# Shaping a nanobody against a DUF3617 family protein

The starting design is a nanobody (VHH) modelled against a DUF3617 family protein from a Verrucomicrobiota bacterium, possibly just one domain of it. Every structure and outcome here is a prediction, with no measured affinity behind it.

Target: MNLNPGYIWKRGWAVLVLCMLALGSASARAGDFKFEAQLVWATDDEKSPDNKHKPVDEETRKVFENLPLKWKHFFEVKRETSTVSKGGSKKMAMSERCSIEIRHIEGQKFEVTLFGSKDKVCSKQTQTLEKGKSLVVGGNAPNKTAWLVVLKRIE

Starting design: QVQLVESGGGLVQAGGSLRLSCAASGRTFGISMTAWFRQAPGKEREFVAAVHSSGSTDYADSVKGRFTISRDNAKNTVFLQMNSLKPEDTAVYYCAAIFYRQTPNFITIEIYWGQGTQVTVSS

The two are predicted to dock like this:
């Protein structure tokens, strides 16, 4: 595209290149990875302590109900989407006491770190996270409850 | 890791039968549960059936008595036998493999999805 000075803007090809670059900028971010994280509150109580929390969707509920988990009810507290650059990392603050960090290692391998209160590392593990894979990590909380982070690779 | 390939979908008339297969390859040891979900156009993905590593099963109410989930461990394949099919069974059917691990301090659940297979039930 780097042409002589008198030429650069007047042809349809230049317009197409700019359109392709704008579209390519939106769609050609090769190596970028997109994740959705849901913070889930697990409890035996039928009601969340906050009316703004809603039950998890049926997919998540049925997976949890069919596993030997300690809790009977699960509420979505927060949902966030973020992008991790190739070779980069992203830390998502899910609450004041829960953060999840995703660091790209190579290929489809990521290091996933779960932080608790005061940035205490609660879990750190390397996972192969293919597009569409979900990973749930979590730990116990006071009063026989738990927080779980449902992490899904979207792209 | 784990790859899941669904097969056996297709077009069938109401009252007919289809048998779906979910073949697992790669890391197949330690799967805690294999499940079928389905998604009709414009609807949320919904649970159909599950088979646990113990062999116990669970079904959505809408399919009980018509659908049977089974597992062939030698082939790492889970089947969904669908009988007495109705137009409302029309959907993309997805297989999921779930790994569950709990330590005293942590819970980890890995969920792998297949690409889906279309089932269309005509009236």

Numbering runs sequentially along each chain, without an antibody scheme.

The binder's CDR3 lies along a target strand, where I107, I109 and I111 form backbone hydrogen bonds with target G138, V136 and S134. Its side chains also reach a hydrophobic patch at target V63, F64, L67, P68 and L69. Binder framework residues F37, F47 and W113 lean against the adjoining helix.

Each design is compared with the parent sequence, the best so far. All mutations are in the binder and come in pairs, so neither partner can take sole credit or blame.

## N105P and F106L

Q: In CDR3, N105 grazes target G138, G139 and N140, while F106 rests on target C122 and S123. What do proline and leucine do here?

A: The calculation favors them, and this becomes the parent sequence. P105 stays in light contact, and L106 keeps only S123. Contacts do not explain the gain, though proline may stiffen the loop helpfully.

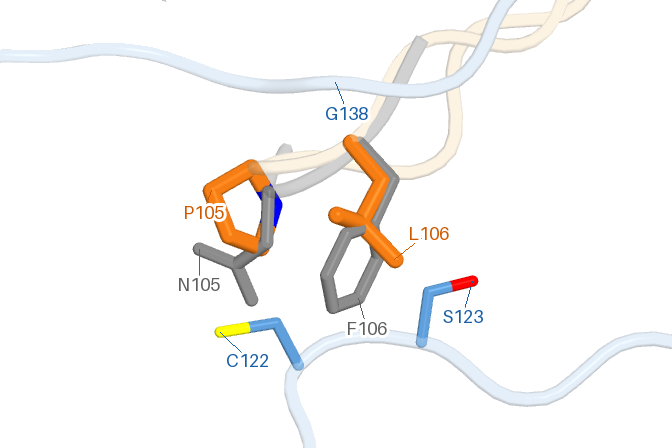
N105P and F106L near target C122, S123 and G138, with old side chains gray, new ones orange and target residues blue. These views use one predicted model apiece and draw its polar contacts as dashes; the text follows the consensus of the predictions, so the two can differ.

## I109D and I111K

Q: I109 nestles against target F64, L67 and V136, and I111 against target V63 and S134. What if both become charged?

A: The design is strongly disfavored, and no reliable binding arrangement emerges. Burying charges in this largely hydrophobic site probably costs too much.

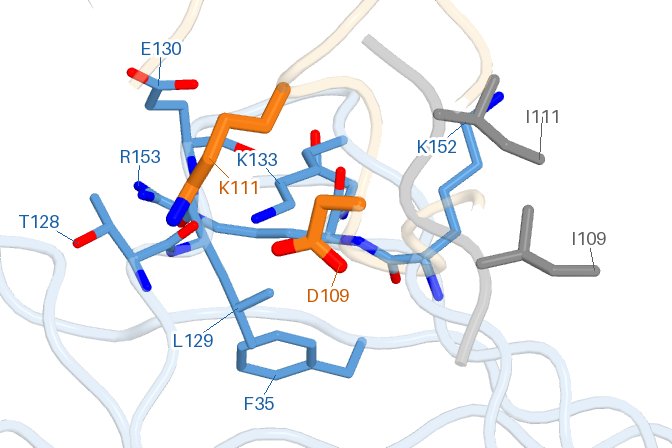
I109D and I111K overlaid on the parent pose, with target residues including T128, E130 and K133.

## Y100S and I107V

Q: CDR3's Y100 covers target L67, P68 and L69, while I107 touches target L148 and bonds to G138. How do smaller side chains fare?

A: They are disfavored. V107 keeps the backbone bond and trades L148 for W71, but S100 reaches only L67. Binder Q102 moves in on P68 and L69, apparently without making up for the lost hydrophobic cover.

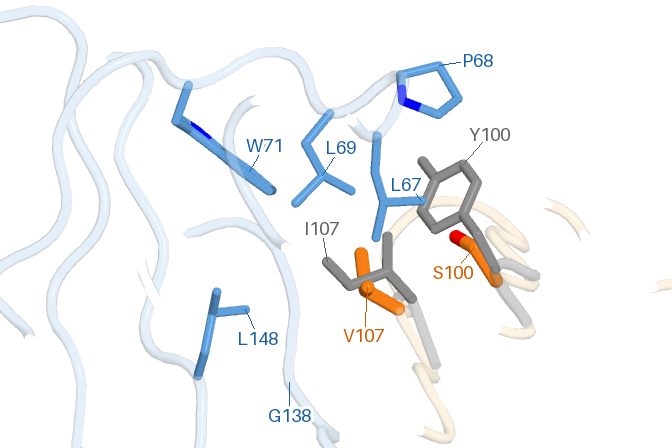
Y100S and I107V beside target L67, P68, L69, W71, G138 and L148.

## E110L and I111W

Q: E110 forms a salt bridge with target K133, and I111 sits against target V63 and S134. What follows from leucine and tryptophan?

A: The calculation strongly disfavors the pair. L110 meets L135 and forfeits the salt bridge, while W111 leaves V63 for V136. The binder shifts and loses framework contacts with the target helix, perhaps because tryptophan is too bulky.

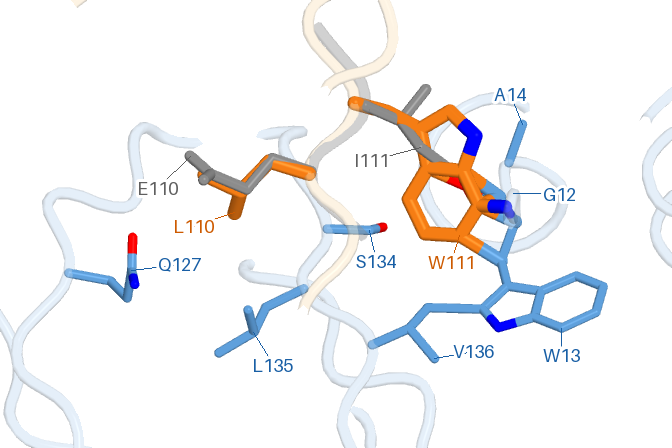
E110L and I111W near target Q127, S134, L135 and V136, with the parent overlaid on the variant's pose.

## D58E and Y112R

Q: CDR2's D58 brushes target N66, and CDR3's Y112 hydrogen-bonds to target K133. How do glutamate and arginine compare?

A: They are disfavored. E58 gains contact with N66, but R112 leaves K133 and only skims E130. A positive side chain is likely a poor neighbor for that lysine.

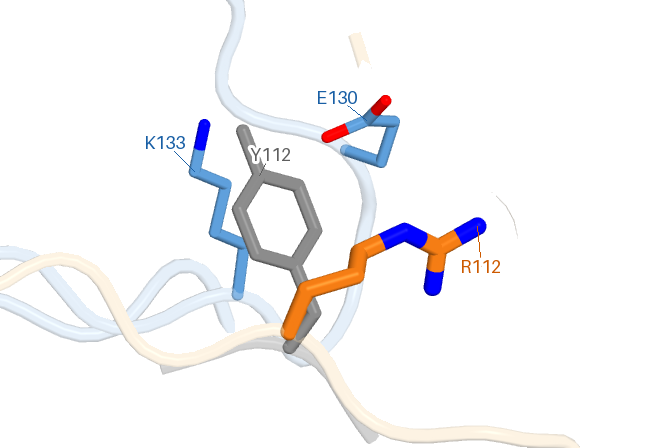
Y112R with target E130 and K133.

## I98Y and Y112S

Q: CDR3's I98 lies against target V63 and L67, and Y112 against target K133. What happens when the first grows and the second shrinks?

A: This design is heavily disfavored, and its placement is uncertain. Tyrosine may crowd the hydrophobic patch, while serine may be too short to engage K133.

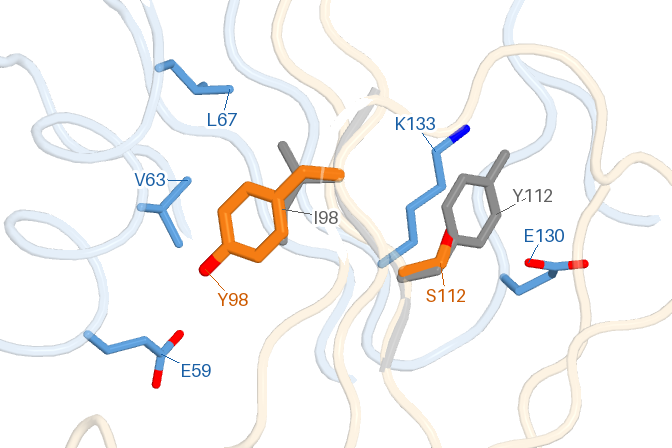
I98Y and Y112S overlaid on the parent pose near target V63, L67 and K133.

## Y100F and I107S

Q: Y100 spans target L67, P68 and L69, and I107 meets target L148 and G138. What if one loses a hydroxyl and the other gains one?

A: The calculation strongly disfavors this and finds no dependable pose. Serine is the more drastic change, plausibly removing hydrophobic support for the strand pairing.

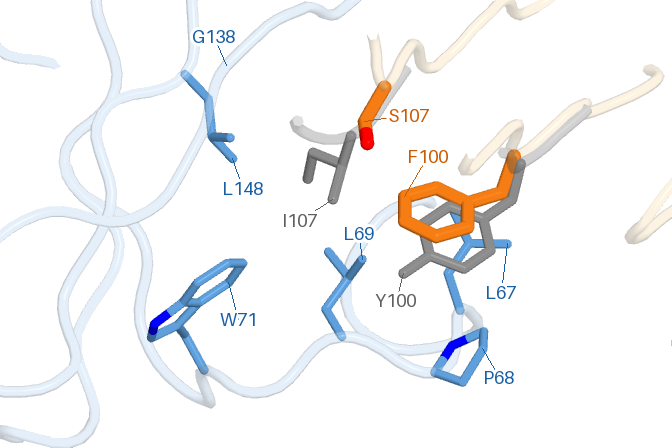
Y100F and I107S overlaid on the parent pose near target L67, P68, L69, G138 and L148.

## Y100F and Y112W

Q: Y100 covers the target's L67 loop, and Y112 bonds to target K133. How do other aromatic rings serve?

A: They are disfavored. F100 retains the same neighbors. W112 spreads over T128, E130 and K133 but lacks the hydrogen bond, which may matter more than the added surface.

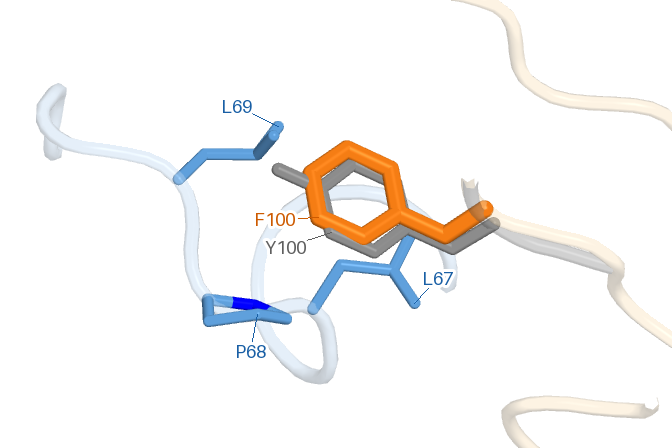
Y100F against target L67, P68 and L69.

## D58Y and I109L

Q: D58 lightly meets target N66, while I109 fits among target F64, L67 and V136. What do tyrosine and leucine bring?

A: The pair is strongly disfavored, with no trustworthy pose. Isoleucine's branching near the backbone suits a strand and may be needed at 109, but the large Y58 could equally be responsible.

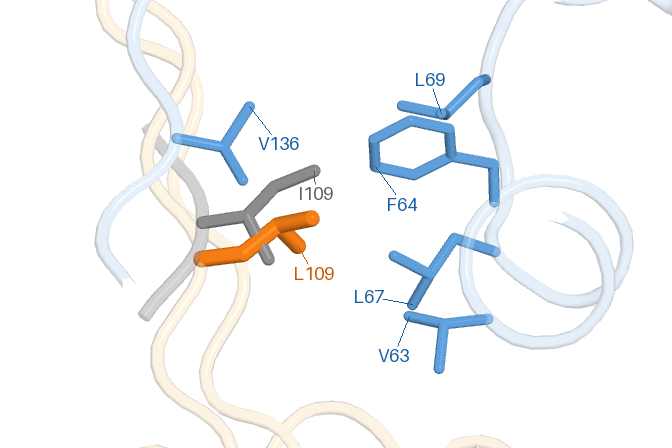
I109L among target V63, F64, L67, L69 and V136.

## D58N and Y100L

Q: D58 sits loosely by target N66, and Y100 on target L67, P68 and L69. What about a neutral amide and an aliphatic side chain?

A: The calculation favors this design, making it the parent sequence. N58 hydrogen-bonds to N66, plausibly helped by an amide's ability to donate as well as accept. L100 preserves all the loop contacts. Elsewhere, binder M33 reaches target L67, and P105 gains a backbone bond with target N140.

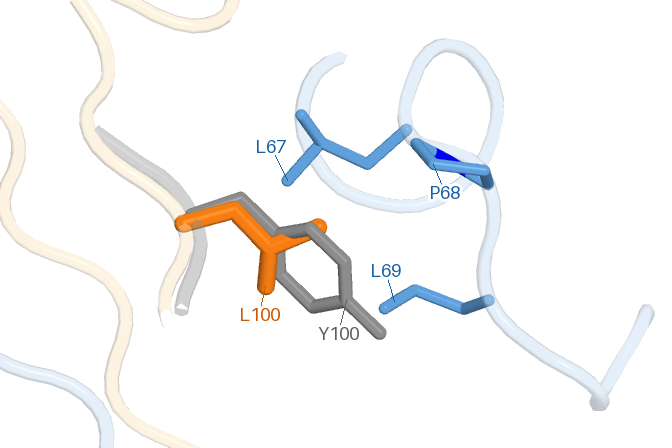
Y100L against target L67, P68 and L69.

## L100W and I111L

Q: L100 now covers target L67, P68 and L69, while I111 contacts target V63 and S134. How do tryptophan and leucine fare?

A: They are strongly disfavored, although both keep the same partners. The contacts offer no explanation, and subtler differences in shape may be involved.

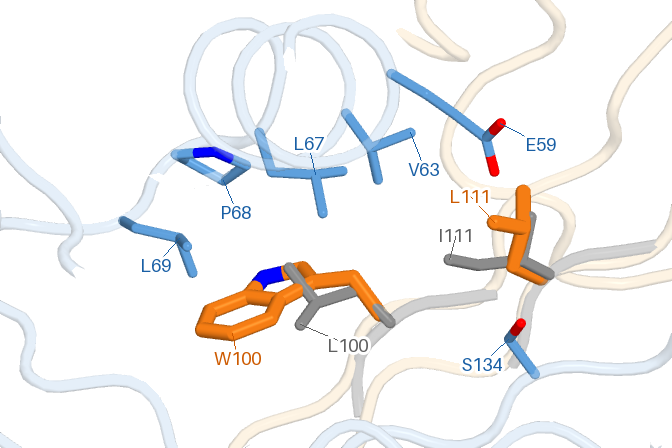
L100W and I111L near target V63, L67, P68, L69 and S134.

## L100V and I111M

Q: At those same positions, against the target's L67 loop and V63, what do valine and methionine do?

A: The calculation heavily disfavors them. V100 reaches only L67, while M111 retains its neighbors. Binder R45 gains a salt bridge with target E59, but F47 loses its backbone bond to target E58. Valine seems too short, and flexible methionine may brace the strand less well.

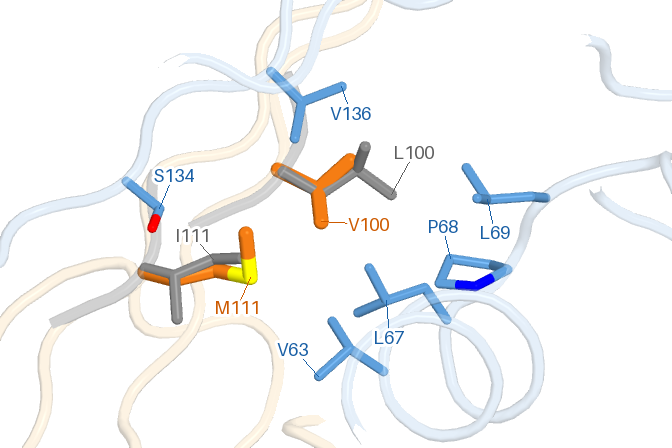
L100V and I111M near target V63, L67, P68, L69 and S134.

## T108D and Y112G

Q: CDR3's T108 hydrogen-bonds to target Q125, as Y112 does to target K133. What comes of aspartate and glycine?

A: The result is strongly disfavored. Both bonds vanish, leaving only glancing contacts, and binder M33 and F47 lose links to target L67 and E58. Neither replacement tends to favor strands, so the pairing may loosen.

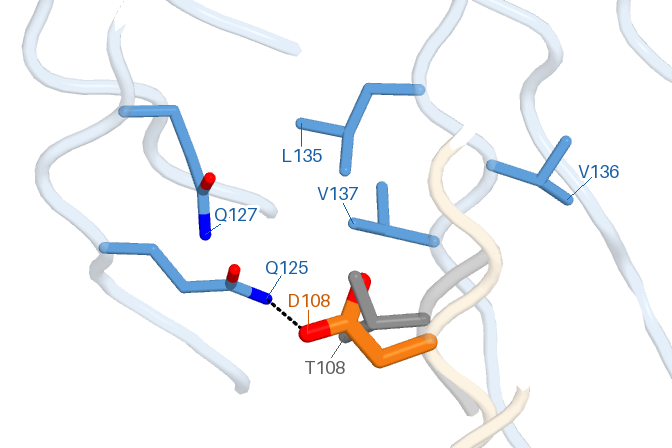
T108D near target Q125, Q127, L135, V136 and V137.

## H52F and R101K

Q: CDR2's H52 now only grazes target N66, and CDR3's R101 hydrogen-bonds to target Q125. What changes with phenylalanine and lysine?

A: The calculation is essentially indifferent, so the parent sequence stays. F52 settles against N66, while K101 has no lasting target contact. The effects may be minor or may cancel.

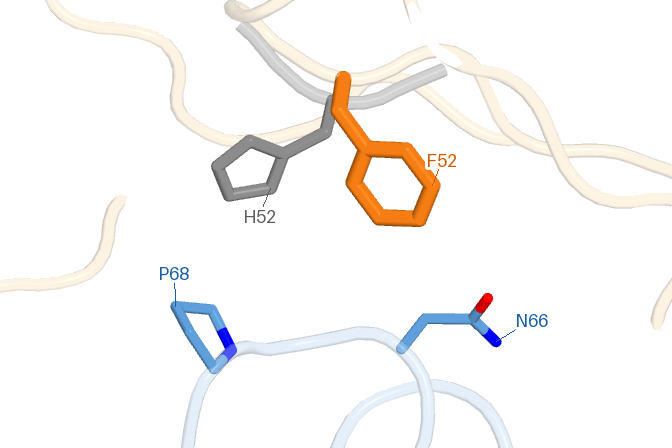
H52F beside target N66 and P68.

## R101N and T108I

Q: R101 and T108 both hydrogen-bond to target Q125. How do asparagine and isoleucine compare?

A: The design is neither favored nor disfavored, and is not carried forward. N101 disengages, I108 rests against Q125, and binder I107 gains contact with target G139 and L148. The bonds to Q125 appear replaceable, perhaps by this extra packing.

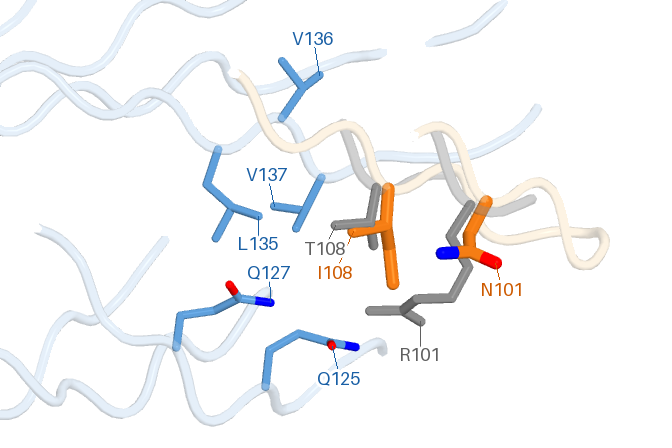
R101N and T108I near target Q125, Q127, L135 and V137.

## R101Q and E110Y

Q: R101 bonds to target Q125, while E110 touches target Q127 and pairs with K133. What about glutamine and tyrosine?

A: The calculation disfavors them. Q101 makes no stable contact. Y110 bonds to Q125 and Q127 and touches L135, but the salt bridge and T108's bond to Q125 disappear. Since other designs tolerate changes at 101, the lost charge pair is the likelier cause.

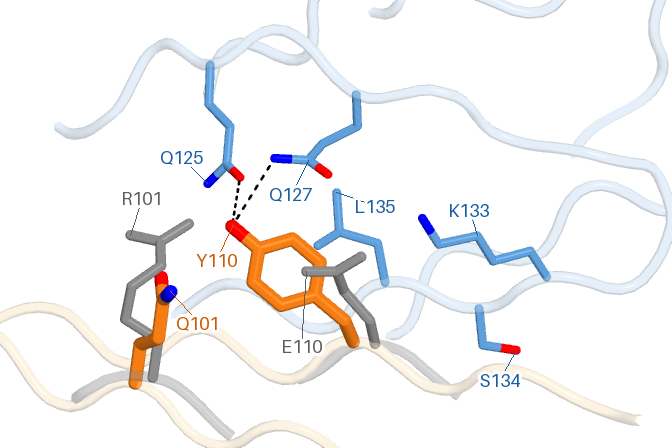
R101Q and E110Y near target Q125, Q127, K133 and L135.

## M33L and Y112E

Q: CDR1's M33 lies against target N66 and L67, and Y112 bonds to target K133. What do leucine and glutamate do?

A: They are favored and carried forward. L33 keeps the same neighbors, while E112 forms a salt bridge with K133. That attraction plausibly outweighs repulsion from nearby target E130, though leucine may also contribute.

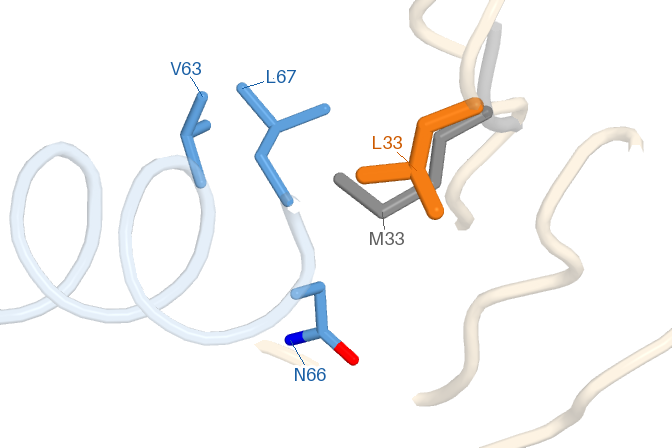
M33L beside target V63, N66 and L67.

## The resulting design

The best design carries M33L, D58N, Y100L, N105P, F106L and Y112E. The calculation strongly favors it over the start and models its interface with confidence.

Final sequence: QVQLVESGGGLVQAGGSLRLSCAASGRTFGISLTAWFRQAPGKEREFVAAVHSSGSTNYADSVKGRFTISRDNAKNTVFLQMNSLKPEDTAVYYCAAIFLRQTPPLITIEIEWGQGTQVTVSS

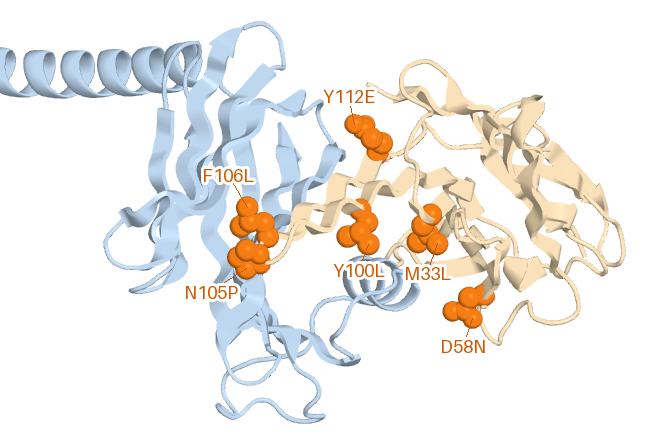
The final complex, with the target pale blue, the binder pale orange and side chains that differ from the start as orange spheres.

## What this target wants

The predictions favor a CDR3 that pairs its backbone with target S134, V136, G138 and N140. They favor keeping isoleucine at binder positions 98, 107, 109 and 111, against the target's hydrophobic surface. Every design altering 109 or 111 is strongly disfavored, even with conservative replacements, although each also carries another mutation.

Around that core, the favored designs use leucine at 100 to cover target L67, P68 and L69, leucine at 33, and proline and leucine at 105 and 106. Asparagine at 58 complements target N66, and glutamates at 110 and 112 complement target K133. Binder positions 52 and 101 look more tolerant.

The predictions argue against charge or extra bulk in the hydrophobic core, short side chains at 100, and giving up polar partners for target K133.